The target is a DUF2007 domain-containing protein from Sphingomonadales, modelled with the sequence: MSAGITSTIRLAIRTLPENFDRSRIIAVIETIEQELYEGGVYASATADSMTIEITVQTDQLLGAAKVLSELELI

The starting design is an 80-residue minibinder: QNLFEDLKLFFKLSENELKKVIEEVVGDKENSKSLLYIILTGIKYVLEKKGYNNLKKIADKYIKKFGDKDIDVEIKEEKQ

The site has two parts. An exposed target strand, T6 to A12, pairs through backbone hydrogen bonds with the binder's strand. Beside it, target I9, L61, L62, A65 and I74 form a hydrophobic patch that receives binder helix 3, while binder helix 1 lies near target T58 and D59. All structures and binding outcomes here are computed predictions, and none was measured experimentally. Each step mutates the template, the best design so far, and is carried forward only if it improves on it.

## Step 1: L35Y+I71F

L35Y+I71F underperforms the starting design in silico. Binder Y35 keeps the leucine's contacts with target A65, S69 and I74, and F71 adds target I9. Helix 1 shifts, however: binder E5 gains a salt bridge to target K66, while F11 leaves target D59 and L62. This rearrangement may be the cost.

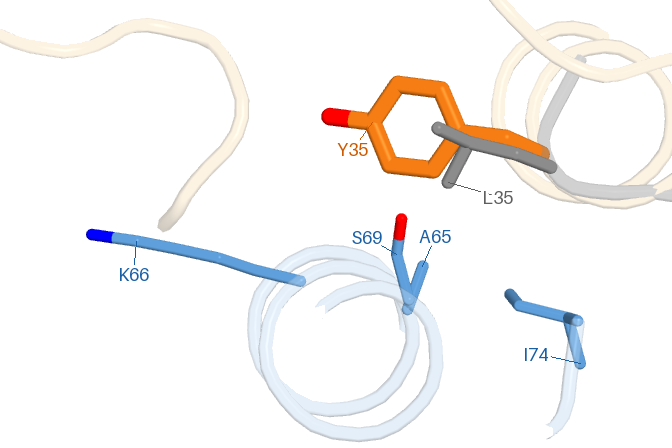
L35Y beside target A65, K66, S69 and I74, with the old side chain gray, the new one orange and target residues blue. Throughout, dashed lines are the polar contacts of just the one model drawn; a bond that most other predictions lack is treated as absent in the text.

## Step 2: S34Y+I38Y

With S34Y+I38Y, predicted binding is sharply reduced. Binder position 34 still meets target I74, but Y38 loses the isoleucine's contact with target L61. Two aromatic rings may be too bulky for this face of helix 3.

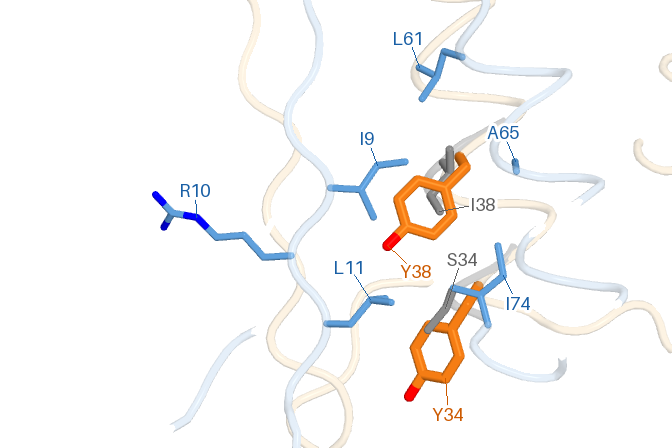
I38Y and S34Y near target I9, L61, A65 and I74.

## Step 3: D70M+E78Y

D70M+E78Y is expected to be a much weaker binder. Binder D70 rests against target T15, whereas methionine only grazes that area and removes a negative charge. Y78 keeps the backbone hydrogen bond to target G4 and adds packing there, so the contacts hardly explain so large a loss.

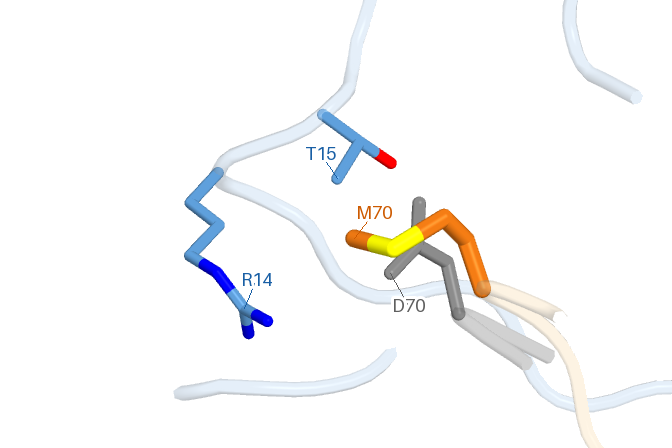
D70M beside target R14 and T15.

## Step 4: I39D+E78R

The modelled interface deteriorates severely with I39D+E78R, and the binder can no longer be placed reliably. In the template, binder I39 lies against target L62. A carboxylate would be costly to bury there, although E78R may also contribute.

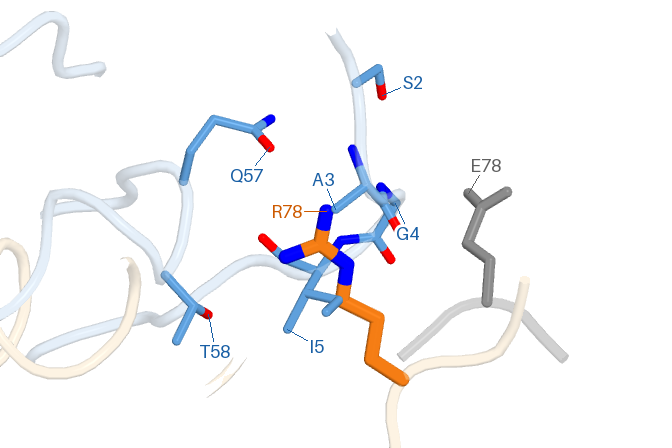
E78R near target G4, I5 and T58, with the variant laid onto the template's pose.

## Step 5: L7V+G27N+D72S

L7V+G27N+D72S is predicted to weaken binding. Binder S72 retains the backbone hydrogen bond to target R10 but gives up the salt bridge. In helix 1, V7 reaches target T58 while F11 loses its contacts; position 27 stays off the interface. Either the lost charge pair or the helix shift could be responsible.

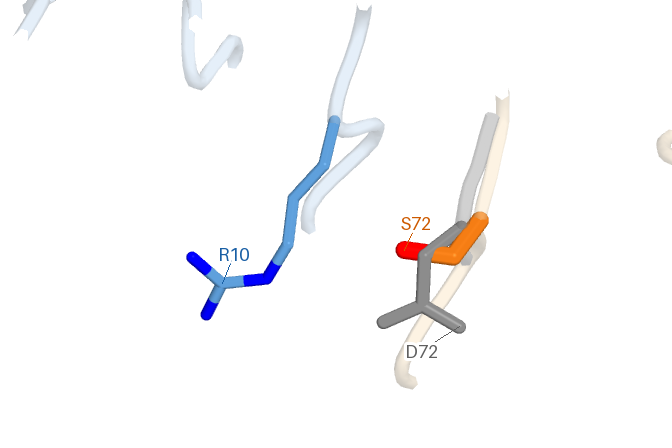
D72S opposite target R10.

## Step 6: F11Q+K79N

Predicted binding is reduced by F11Q+K79N. Binder F11 covers target D59 and L62, whereas the polar glutamine finds no lasting partner, and neighbouring K12 loses its salt bridge to target D59. Binder position 79 has no stable contact either way, making F11Q the likelier cause.

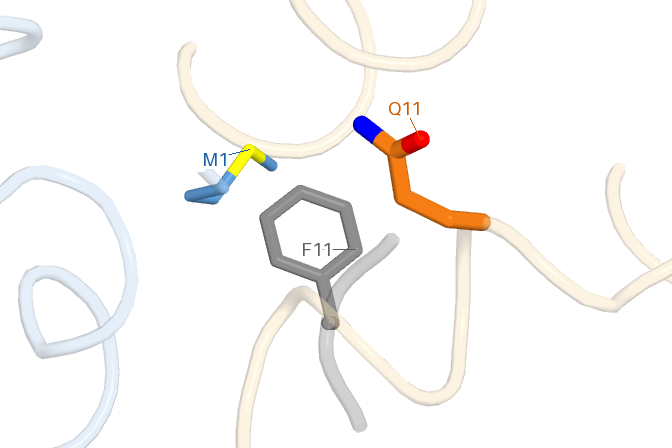
F11Q and target M1, with the old binder laid onto the new pose.

## Step 7: L35Y+E78P

L35Y+E78P outperforms the starting design in silico and becomes the template. Binder Y35 again lies over target A65, S69 and I74. Proline, which has no backbone NH, trades the hydrogen bond to target G4 for packing against G4 and I5, and may stiffen the binder's tail. Since step 1 shares L35Y, the accompanying mutations account for the different outcomes.

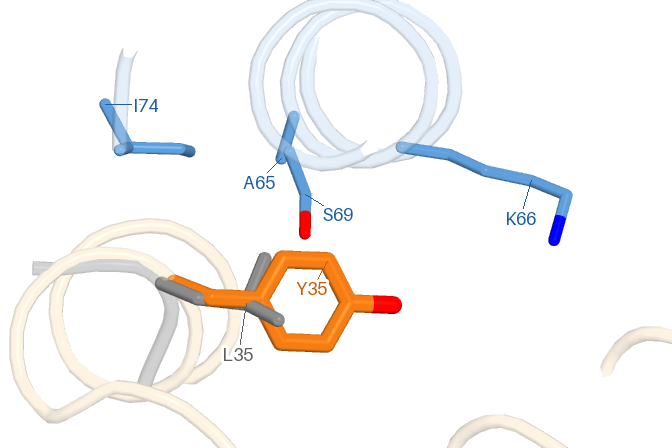
L35Y with target A65, K66, S69 and I74.

## Step 8: I38T+D72S+E77D

The modelled interface improves with I38T+D72S+E77D, and all three mutations enter the template. Threonine, β-branched like isoleucine but smaller, keeps target I9, L61, A65 and I74. Binder V73 now reaches target I9 and L61, perhaps because there is more room, and D77 picks up target I5. S72 again forfeits the salt bridge to target R10, which therefore appears dispensable.

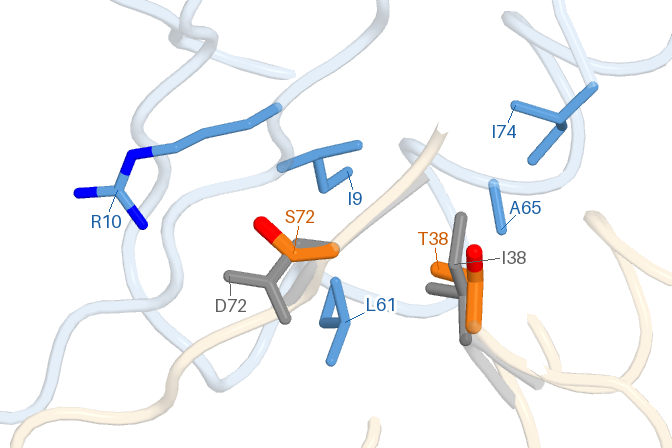
I38T and D72S with target I9, R10, L61, A65 and I74.

## Step 9: K69Y+I75Y

K69Y+I75Y underperforms the template by a wide margin in silico. Binder Y69 removes a positive charge near target R14, and Y75 adds target S7 and L61 to the isoleucine's contact with T58. Both look favourable, but binder V73 loses target I9, suggesting that the larger ring disturbs the strand's fit.

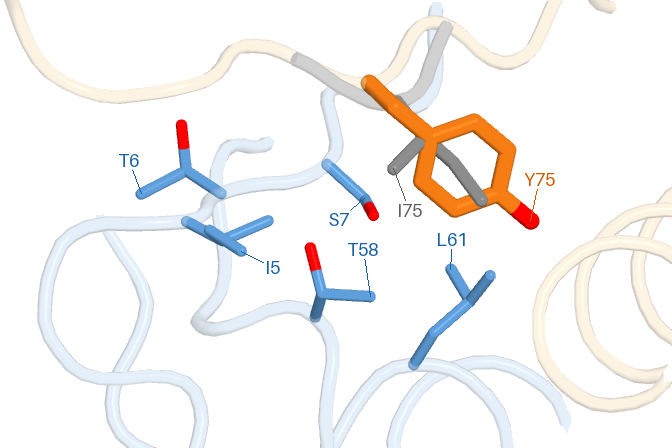
I75Y among target I5, T6, S7, T58 and L61.

## Step 10: D70N+P78K

D70N+P78K is expected to be a weaker binder. Binder N70 keeps target A12 and T15 but cannot form the salt bridge that D70 makes with target R14 in this template. K78 abandons the proline's packing with target G4 and I5. Both ends of the strand thus lose an interaction.

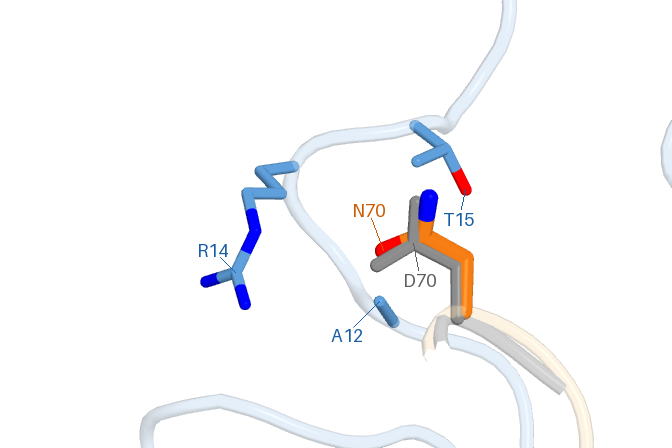
D70N beside target A12, R14 and T15.

## Step 11: L7H+F11R+Y35F

With L7H+F11R+Y35F, the modelled interface deteriorates. Binder R11 gains a salt bridge to target D59, but H7 loses the backbone hydrogen bond that the template's L7 makes there, along with contact to target T58. F35 keeps the tyrosine's partners, so any role for the hydroxyl is unresolved.

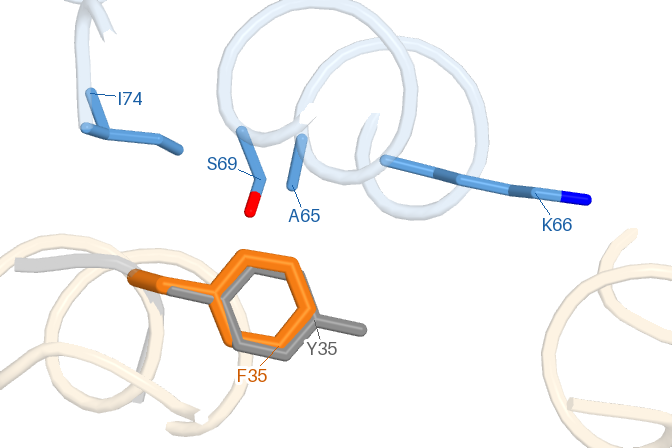
Y35F against target A65, K66, S69 and I74.

## Step 12: L7V+D60E+S72E

Predicted binding is essentially unchanged by L7V+D60E+S72E, and the template stands. Binder E72 restores the salt bridge to target R10, the shorter V7 loses target T58, D59 and L62, and position 60 remains off the interface. The gain and loss may cancel, or both may be minor.

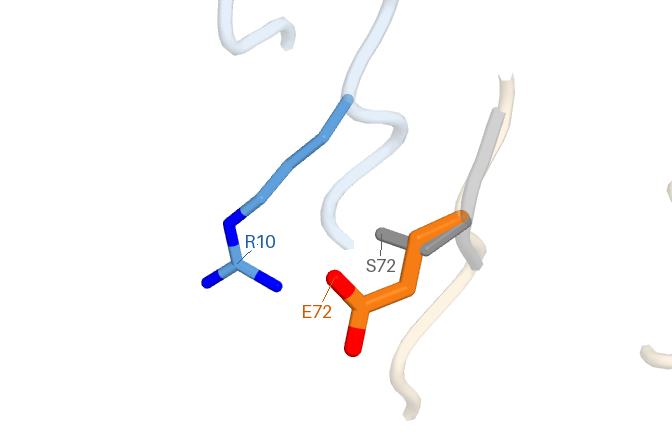
S72E opposite target R10.

## Step 13: F10L+Y35E

F10L+Y35E is predicted to weaken binding greatly. Binder L10 only brushes target L62, where phenylalanine sat firmly. E35 forms a hydrogen bond to target S69 but loses A65. One polar bond probably cannot repay the reduced cover of the hydrophobic patch.

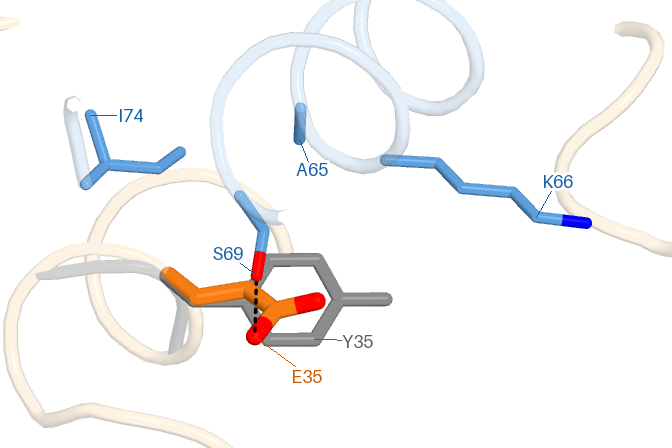
Y35E near target A65, K66, S69 and I74.

## Step 14: D6N+K8A

D6N+K8A roughly matches the template in silico and is not retained. Binder N6 removes a negative charge near target D59, while A8 exchanges the lysine's contact with D59 for one with target M1. Removing a repulsion and an attraction together may have little net effect.

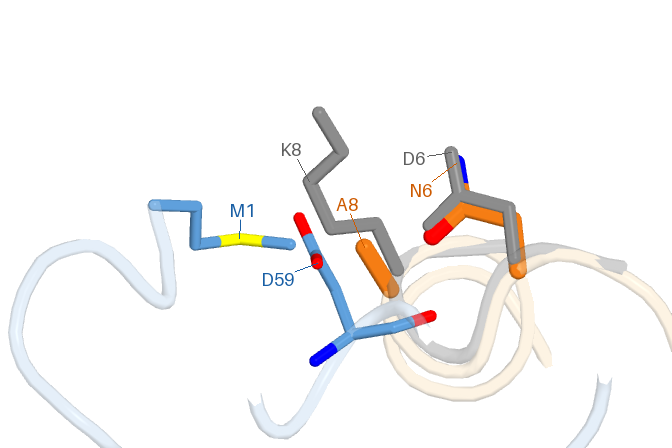
K8A and D6N with target M1 and D59.

## Step 15: S34L+T38Q+K76Q

Predicted binding falls steeply with S34L+T38Q+K76Q, and no dependable bound arrangement emerges. In the template, the small binder residues S34 and T38 both touch target I74, so longer side chains may crowd the patch. Removing the charge of binder K76 near target R10 does not rescue the design.

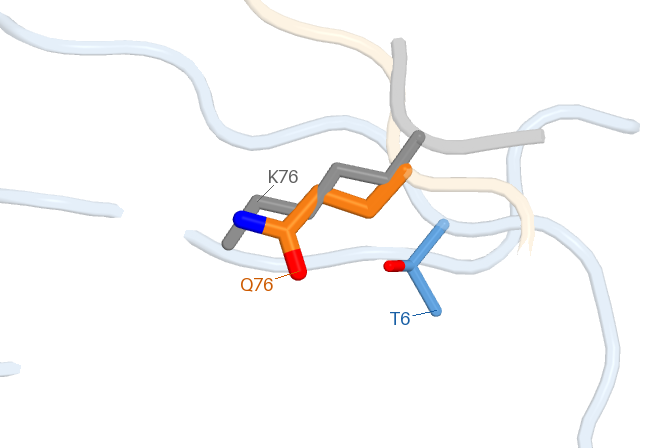
K76Q beside target T6.

## Step 16: T38P+E74Q

T38P+E74Q is expected to be a far weaker binder. Binder P38 loses target I9 and probably distorts helix 3, since Y35 and Y45 also slip from target I74 and I5, respectively. Binder Q74 stays paired with target T8 but lacks the salt bridge to target R10.

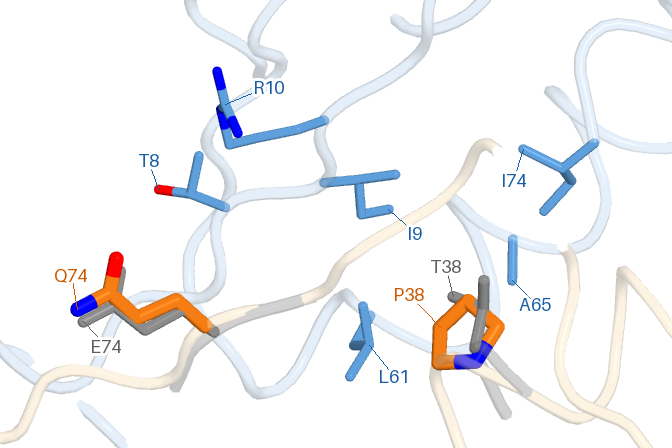
T38P and E74Q with target T8, I9, R10, L61, A65 and I74.

## Step 17: T38Y+K69Y

The modelled interface deteriorates drastically with T38Y+K69Y, leaving the binder's position uncertain. Tyrosine plausibly overfills the space that binder T38 occupies among target I9, L61, A65 and I74, consistent with step 2. K69Y also accompanies the large loss in step 9, however, so it cannot be cleared.

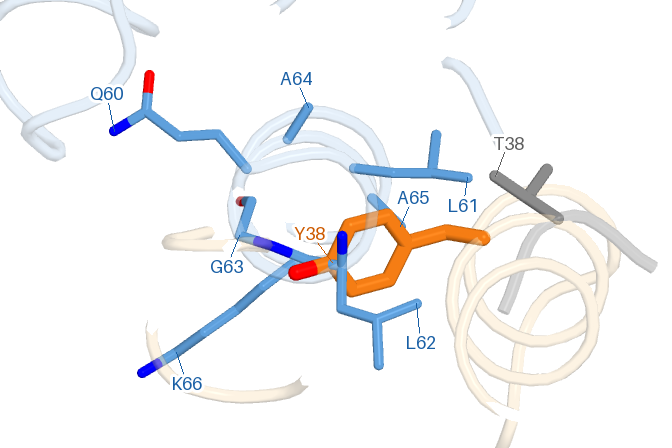
T38Y near target L61, L62 and A65, with the variant laid onto the template's pose.

## What the target wants

The best design is the template from step 8, L35Y+I38T+D72S+E77D+E78P, which far outperforms the start in silico and has a confidently predicted interface: QNLFEDLKLFFKLSENELKKVIEEVVGDKENSKSYLYTILTGIKYVLEKKGYNNLKKIADKYIKKFGDKDISVEIKDPKQ

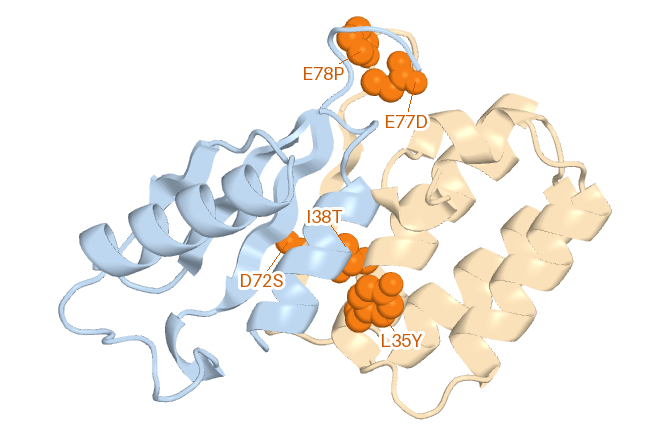
The final complex, with the target pale blue, the binder pale orange and side chains that differ from the start as orange spheres.

Because every step combines mutations, the preferences at single positions are inferences. The predictions favour a binder strand whose positions 70, 72, 74 and 76 pair with the backbone of target A12, R10, T8 and T6. Aspartate at binder 70 suits target R14, and glutamate at 74 suits target R10, while an acid at 72 appears optional. Aliphatic side chains at 71, 73 and 75 fit alongside the target strand, and proline at 78 settles against target G4 and I5.

Over the hydrophobic patch, the predictions favour a small residue at binder 34, tyrosine or leucine at 35, and a compact β-branched residue at 38. Nonpolar side chains at binder 10 and 39 cover target L62, whereas charge changes around target D59 bring no evident gain.

The predictions disfavour acids at binder 35 or 39, proline or long side chains at 38, added bulk at 34, and aromatic rings at 71 or 75. Extra contacts from a larger side chain are no assurance of better predicted binding, and a close fit of helix and strand appears to matter more.